Interviewer: What is the target?

Designer: It is a polymorphic toxin type 50 domain-containing protein from Weizmannia acidilactici, possibly just one domain of it. The binder is a nanobody.

Interviewer: The target sequence is: MRNKIKNGVITTNINPEKQARHIYGNPSYEAYKNKLEKKGIHGLSYIIISQEEAQKLVKKYAGTGRIWLNGLKFANKETILNNEQKIGYYVDIEGNHILTSVFDIRYSKTGVHIFPTKGDG

The starting nanobody is: QVKLQESGGGLVQPGESLTLSCAVSVRIESVLGMGWYRQAPGKQREMVASITSLGYTNYLDSVKGRFTVSRDNTKNTVKLQMNSLKPEDTAIYYCNAGLIAGRRLYPYWGQGTQVTVSS

This is the structural model for those sequences.
């Protein structure tokens, strides 16, 4: 799996539509947050950096982090724990906004996106 | 309390320009971000443009290329330059700011300024 990411078999290009849903101040983030809240889903985390900076982080770290599996199958998620730059806010189930440098890379055939995640436990 | 005051609305013809301004009672650098929403009669309020504490901007697709959000730290204001105005841009425009306090994100709103583009 790491080799497929590093060799480009799995794309590491940001999907702009998916990323926009996780960018503070983006109309897509506000719309997506409201949709989730109507379904009782709270805690939409967000980045405060640009899509261009997000793309740089993906190129720097993709394939280097914790790969998640569902059984033996790649779960399309990688957690980056060793980034030092604060990039956004993890929003927990109690609604606390926690500034963090820790993020997930979510993989798909149409591109990737990143969002802050819990890094302390 | 964060106080926001919009100005610069008015009545214009299609193709003309307006500049909205939002005066802020706290240093602009200390909020997470600021933006502009609009609400037309019978429609839901929609986010139009925003600028973050790091200076990054975001725009609604239908205004991209026509509207520019900026901040002026000297005057402690956020501006929305609206060019090539269309009748569908007619709405009340609201300034908004988000502030993190006590691990919570608090929204603050201005009272709104009317923009009317004649049809």
């Amino acid at each position: 799996m790491r080799n497929k990411i590093k060799n480009g078999v799995i794309t590491t290009n940001i999907n702009p539509e998916k990323q926009a849903r996780h960018i503070y101040g983006n109309p897509s983030y506000e719309a997506y947050k409201n949709k989730l809240e109507k379904k009782g889903i709270h805690g939409l985390s967000y980045i405060i950096i640009s899509q261009e900076e997000a793309q740089k982080l993906v190129k720097k770290y993709a394939g280097t982090g914790r790969i998640w599996l569902n059984g033996l199958k790649f779960a399309n998620k990688e957690t980056i724990l060793n980034n030092e730059q604060k990039i956004g806010y993890y929003v927990d189930i109690e609604g606390n906004h926690i500034l963090t440098s820790v993020f997930d890379i979510r993989y798909s055939k149409t591109g990737v996106h990143i969002f802050p995640t819990k890094g302390d436990g | 309390q964060v106080k926001l005051q919009e100005s610069g609305g008015g009545l214009v013809q299609p193709g003309e320009s307006l500049t909205l301004s939002c005066a802020v009672s706290v240093r602009i650098e200390s909020v997470l971000g600021m933006g502009w929403y609009r609400q037309a009669p019978g429609k839901q309020r929609e986010m139009v443009a925003s600028i973050t504490s790091l200076g990054y901007t975001n725009y609604l697709d239908s205004v991209k290329g026509r509207f520019t959000v900026s901040r002026d730290n000297t005057k402690n204001t956020v501006k929305l330059q609206m060019n090539s105005l269309k009748p569908e841009d007619t709405a009340i425009y609201y300034c908004n700011a988000g502030l993190i306090a006590g691990r919570r994100l608090y929204p603050y709103w201005g009272q709104g300024t009317q923009v009317t583009v004649s049809s």

Where do they meet?

Designer: The site takes in the target's loop residues I23 to N26, Y46, I48 to S50 and E94, helical residues including P27, E30 and E53, and strand residues Y89 and G95 to H97. Numbering runs sequentially along each chain, without an antibody scheme. All structures and binding changes here are a computer model's predictions, not observations.

Interviewer: The first design combines G33A in CDR1, L54G in CDR2 and R103S in CDR3. What happens?

Designer: The modelled interface is essentially unchanged, so the starting design remains the incumbent, the best so far. A33 rests against the target's Y24, which glycine only grazes. G54 trades leucine's packing on the target's I48 for backbone hydrogen bonds with I48 and S50. S103 keeps arginine's contact with the target's N96 and its backbone bond to H97. Gains and losses may cancel.

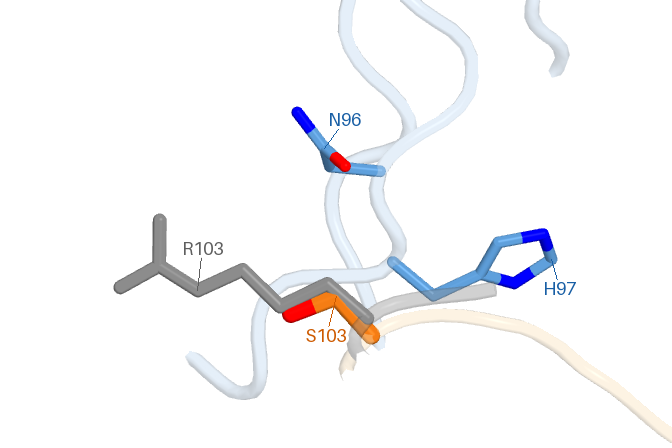
R103S beside the target's N96 and H97, with the old side chain gray, the new one orange and target residues blue. Here and below, any dashes link polar atoms that lie close in one sampled model; only those that persist from model to model count as bonds in the text.

Interviewer: What about T52L in CDR2?

Designer: The modelled interface improves, and this becomes the incumbent. Threonine hardly reaches the target's Y24 and I48, whereas leucine packs against both, probably because its longer, nonpolar side chain fills the gap. Elsewhere, the binder's Y37 gains a hydrogen bond to the target's E30, while the binder's L54 leaves I48.

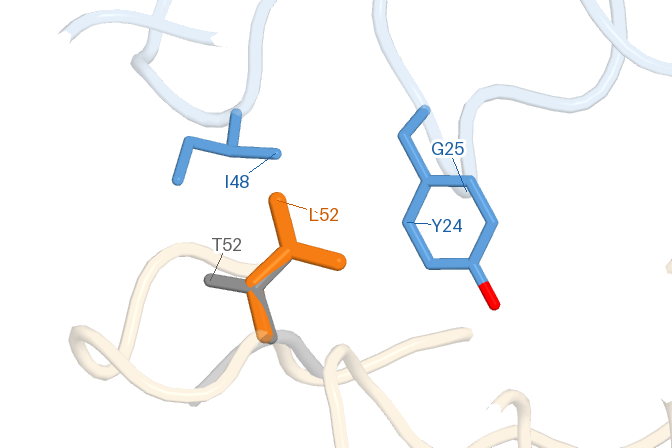
T52L with the target's Y24, G25 and I48.

Interviewer: How do L32I in CDR1, Y56F in CDR2 and R103S fare together?

Designer: They make the modelled interface deteriorate. The binder's L32 lies against the target's Y24, Y46, I48 and Y89, and isoleucine, branching closer to the backbone, misses I48. F56 retains tyrosine's packing on the target's I49, S50 and E53, and S103 keeps its contacts, but the binder's Y37 loses its bond to E30. No single substitution can be blamed.

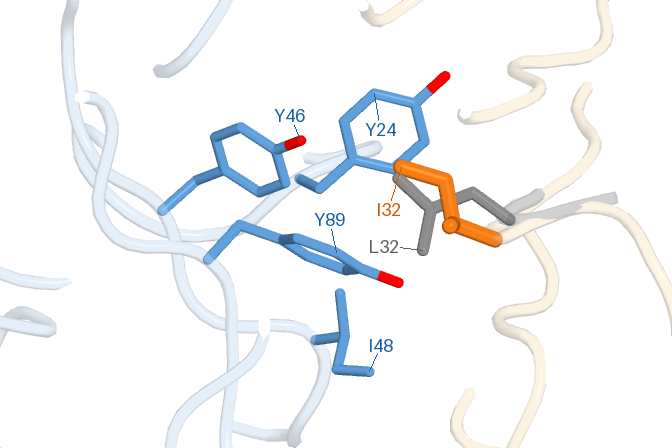
L32I among the target's Y24, Y46, I48 and Y89.

Interviewer: And L32N on its own?

Designer: The modelled interface deteriorates sharply. There is no reliable bound structure, so I cannot describe new contacts. Asparagine is close to leucine in size but polar, and its amide is probably a poor match for the target's tyrosine rings and isoleucine.

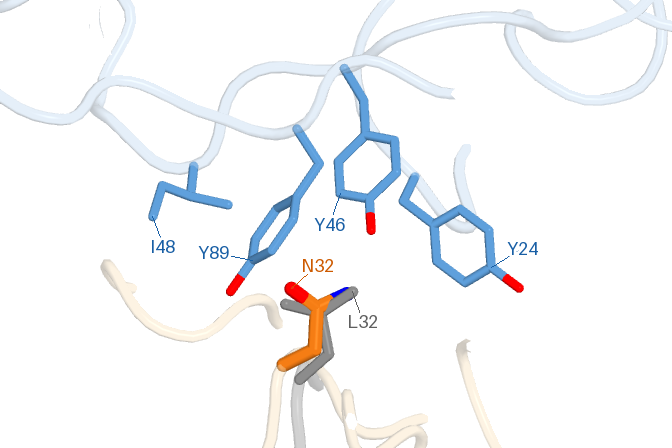
L32N with the target's Y24, Y46, I48 and Y89.

Interviewer: Suppose CDR3 takes G98T, I100F and L105H.

Designer: Then the modelled interface deteriorates greatly, and the binder's placement is uncertain. In the incumbent, G98 skims the target's Y24, I100 lies against Y89 and H97, and L105 against Y24 and H97. Extra bulk or polarity could disturb this aromatic surface, but the three effects cannot be separated.

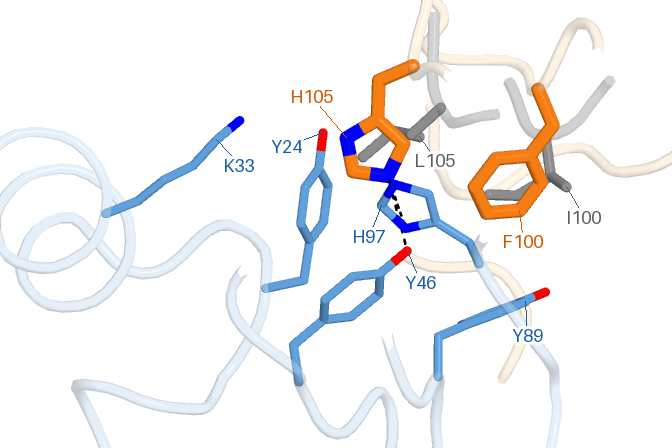
L105H and I100F near the target's Y24, Y46, Y89 and H97.

Interviewer: What comes of L32Y with S50G in CDR2 and R103N?

Designer: A large deterioration of the modelled interface, without a trustworthy complex to inspect. Tyrosine may crowd the space L32 fills. Glycine removes the hydroxyl that the binder's S50 offers to the backbone of the target's G25, and asparagine shortens the side chain beside the target's N96. Any of these might contribute.

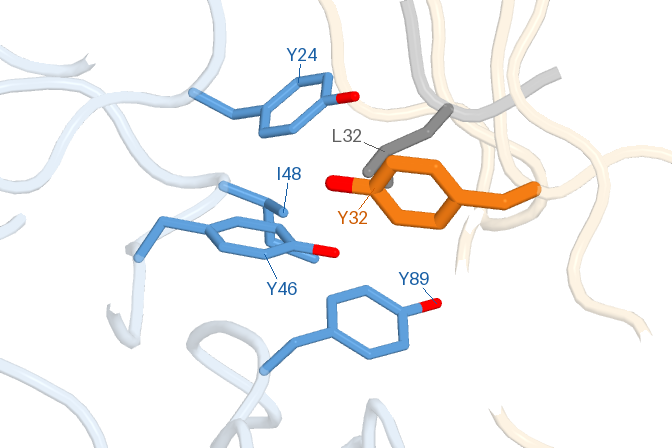
L32Y against the target's Y24, Y46, I48 and Y89.

Interviewer: What does Y56D do?

Designer: The modelled interface deteriorates. Tyrosine spans the target's I49, S50 and E53, while aspartate reaches only S50, and the binder's L105 also slips off Y24. The likely cost is the ring's broad surface, perhaps compounded by a negative charge near E53.

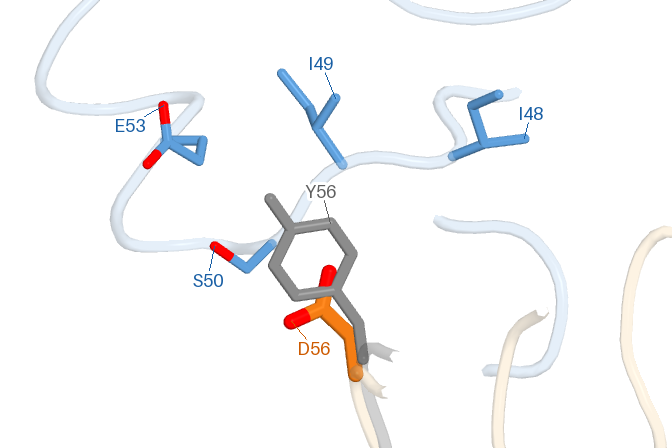
Y56D beside the target's I48, I49, S50 and E53.

Interviewer: How about L32P, with I100V and R104S in CDR3?

Designer: The modelled interface deteriorates severely, and no dependable binding arrangement emerges. Proline constrains the CDR1 backbone, and valine offers less surface to the target's Y89 and H97. Serine replaces an arginine that hydrogen-bonds to the backbone of the target's E94 and G95. Each is a plausible cause.

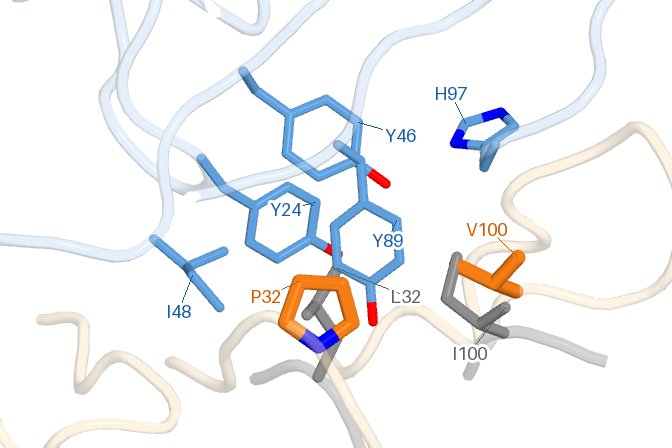
L32P and I100V with the target's Y24, Y46, I48, Y89 and H97.

Interviewer: And G33S alone?

Designer: Here the modelled interface deteriorates. Serine makes fuller contact with the target's Y24 than glycine does, but the binder's L32 loses I48, and its Y37 and M47 both lose E30. The added side chain may nudge the binder out of position. Alanine was tolerated here, though alongside other substitutions, so glycine need not be the only option.

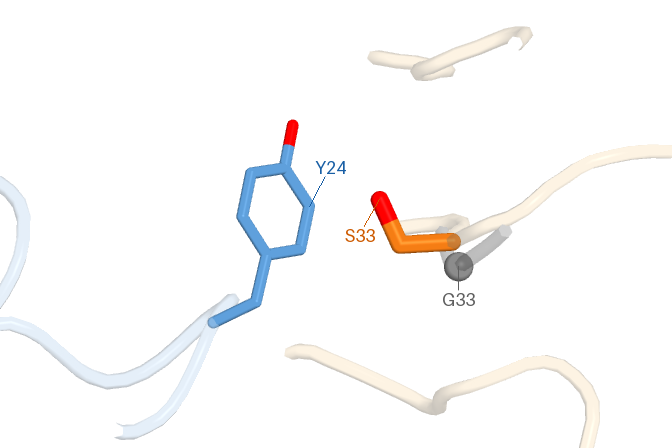
G33S next to the target's Y24.

Interviewer: What is the result of L105K?

Designer: The modelled interface deteriorates markedly, leaving the docking unresolved. Leucine sits against the rings of the target's Y24 and H97. Lysine is more flexible and charged, so I infer that this spot prefers a compact, nonpolar group.

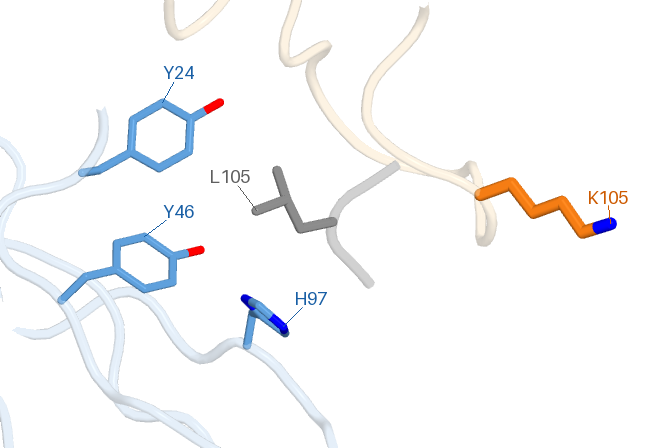
L105K laid onto the earlier design's pose, with the target's Y24, Y46 and H97.

Interviewer: And of R104G?

Designer: Again the modelled interface deteriorates steeply, with no convincing complex. Arginine lies against the target's G95 and bonds to the backbone of E94 and G95. Glycine has no side chain to do this and may also loosen CDR3. That would fit the earlier design containing R104S, although it carried other changes.

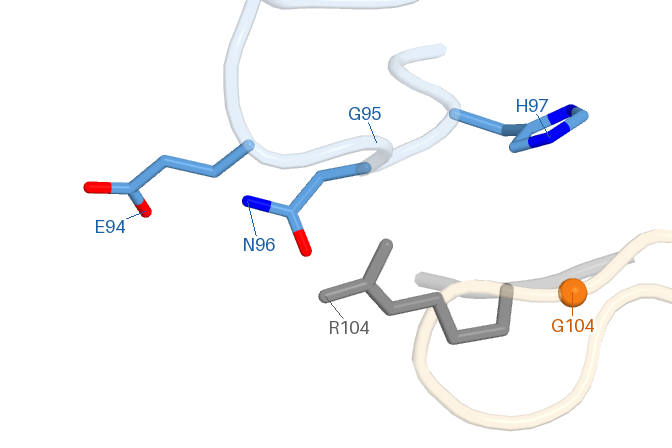
R104G alongside the target's E94, G95, N96 and H97.

Interviewer: Take Y56W and N58A in CDR2, together with G98H.

Designer: The modelled interface deteriorates heavily. W56 touches the target's Q51 in place of I49, S50 and E53. A58 gives up asparagine's packing on the target's G25 and N26 and its hydrogen bond to N26. H98 does settle against the target's Y24, but the binder's L32, Y37 and M47 all lose contacts. This suggests a wider shift, with no one substitution clearly responsible.

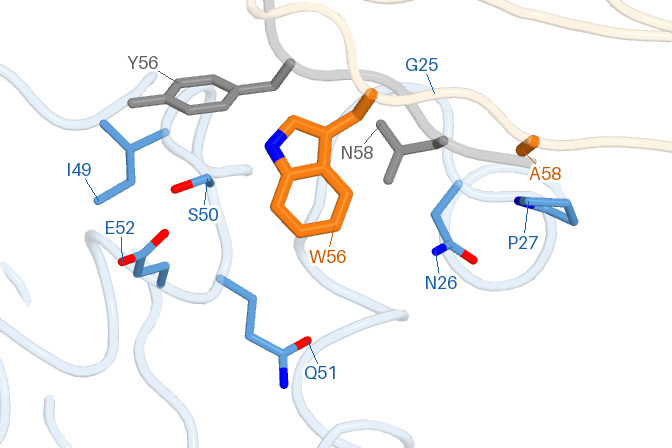
Y56W and N58A near the target's G25, N26, P27, I49, S50 and Q51.

Interviewer: What about R103K?

Designer: The modelled interface holds steady, and the incumbent stays. Lysine, like arginine, touches the target's N96 and bonds to H97 through the backbone. That bond needs no particular side chain, which probably explains the tolerance.

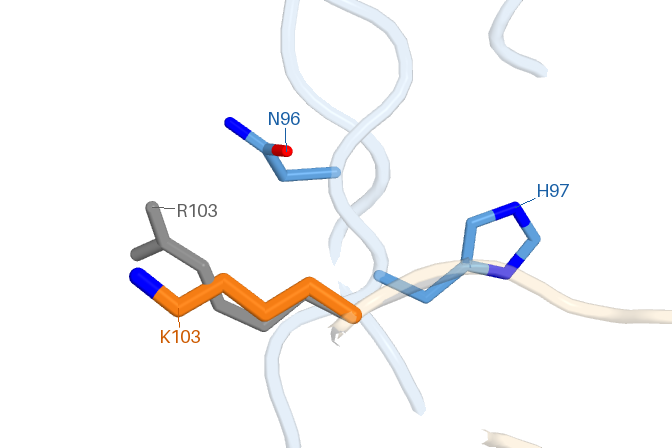
R103K with the target's N96 and H97.

Interviewer: How does L32Y fare by itself?

Designer: The modelled interface deteriorates drastically, and the binder has no credible placement. So this substitution is enough for a loss like that of the earlier combination containing it. Tyrosine is probably too large for leucine's place among the target's Y24, Y46, I48 and Y89.

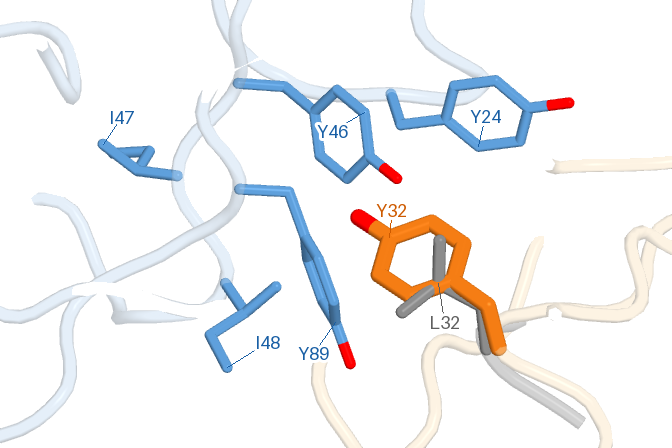
L32Y with the target's Y24, Y46, I47, I48 and Y89.

Interviewer: What happens with S30T in CDR1, N58Y and P107D in CDR3?

Designer: The modelled interface improves, making this the new incumbent. Y58 gives up the hydrogen bond to the target's N26, but still packs on G25 and N26 and now reaches I23. Binder positions 30 and 107 make no lasting contact before or after. Meanwhile, the binder's L32 loses I48, M47 loses N26 and L105 loses Y24. The ring's wider coverage is a plausible source of the gain, but indirect effects from the other two remain possible.

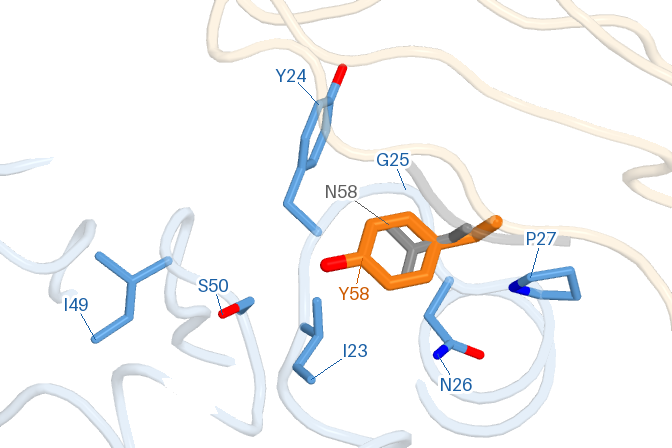
N58Y beside the target's I23, Y24, G25, N26 and P27.

Interviewer: And Y58Q, made on that design?

Designer: With it, the modelled interface deteriorates. Glutamine hydrogen-bonds to the target's N26 and the backbone of Y24, and the binder's L32 regains I48, but tyrosine's packing on I23 and G25 disappears. Covering this loop appears to matter more than hydrogen-bonding to it, perhaps because such bonds must compete with water.

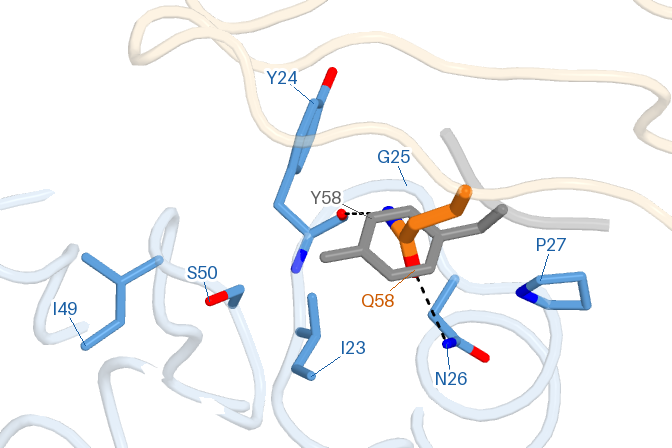
Y58Q beside the target's I23, Y24, G25, N26 and P27.

Interviewer: What about Y58N, R103G and D107N?

Designer: The modelled interface deteriorates relative to the incumbent. N58 recovers its bond to the target's N26 but loses I23. G103 keeps the backbone bond to the target's H97 but no longer packs on N96, and N107 just brushes Y24. The result fits a preference for the ring at 58 without isolating it.

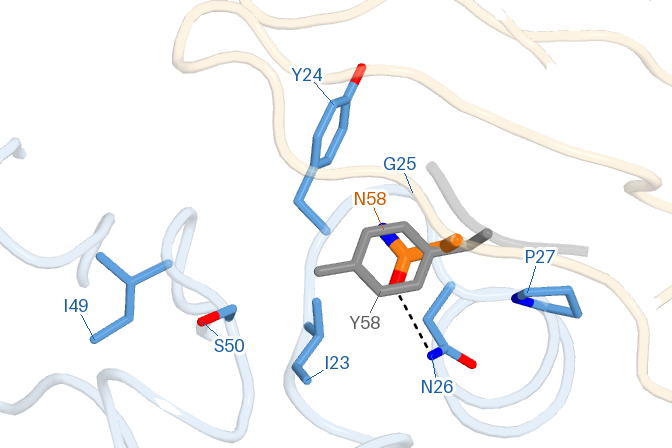
Y58N with the target's I23, Y24, G25, N26 and P27.

Interviewer: Which design is best overall?

Designer: The one carrying S30T, T52L, N58Y and P107D. Its modelled interface improves greatly on the start and is predicted with confidence. Its sequence is: QVKLQESGGGLVQPGESLTLSCAVSVRIETVLGMGWYRQAPGKQREMVASILSLGYTYYLDSVKGRFTVSRDNTKNTVKLQMNSLKPEDTAIYYCNAGLIAGRRLYDYWGQGTQVTVSS

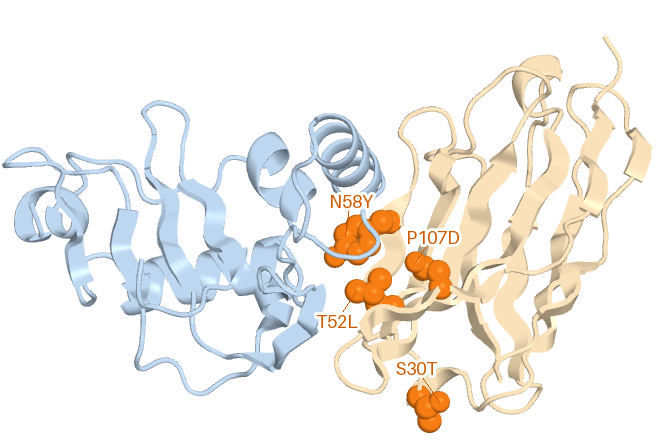
The whole final complex, with the target pale blue, the binder pale orange and side chains that differ from the start as orange spheres.

Interviewer: So what does this target want from a binder?

Designer: The predictions favor well-fitted nonpolar side chains around its aromatic residues: binder leucines at 32 and 52 against Y24, and L105 against H97. I100, on the target's Y89 and H97, was never changed alone. They favor tyrosine at 56, across the target's I49, S50 and E53, and at 58, over I23, G25 and N26, plus arginine at 104 to reach the E94 backbone. The binder's S50 bonds to the target's G25 and framework residues M47 and L60 cover P27, though their individual importance is untested. Position 103 works partly through its backbone and accepts lysine.

The predictions argue against polar or bulky residues at 32, serine at 33, aspartate at 56, glycine at 104 and lysine at 105, and against trading the ring at 58 for extra hydrogen bonds.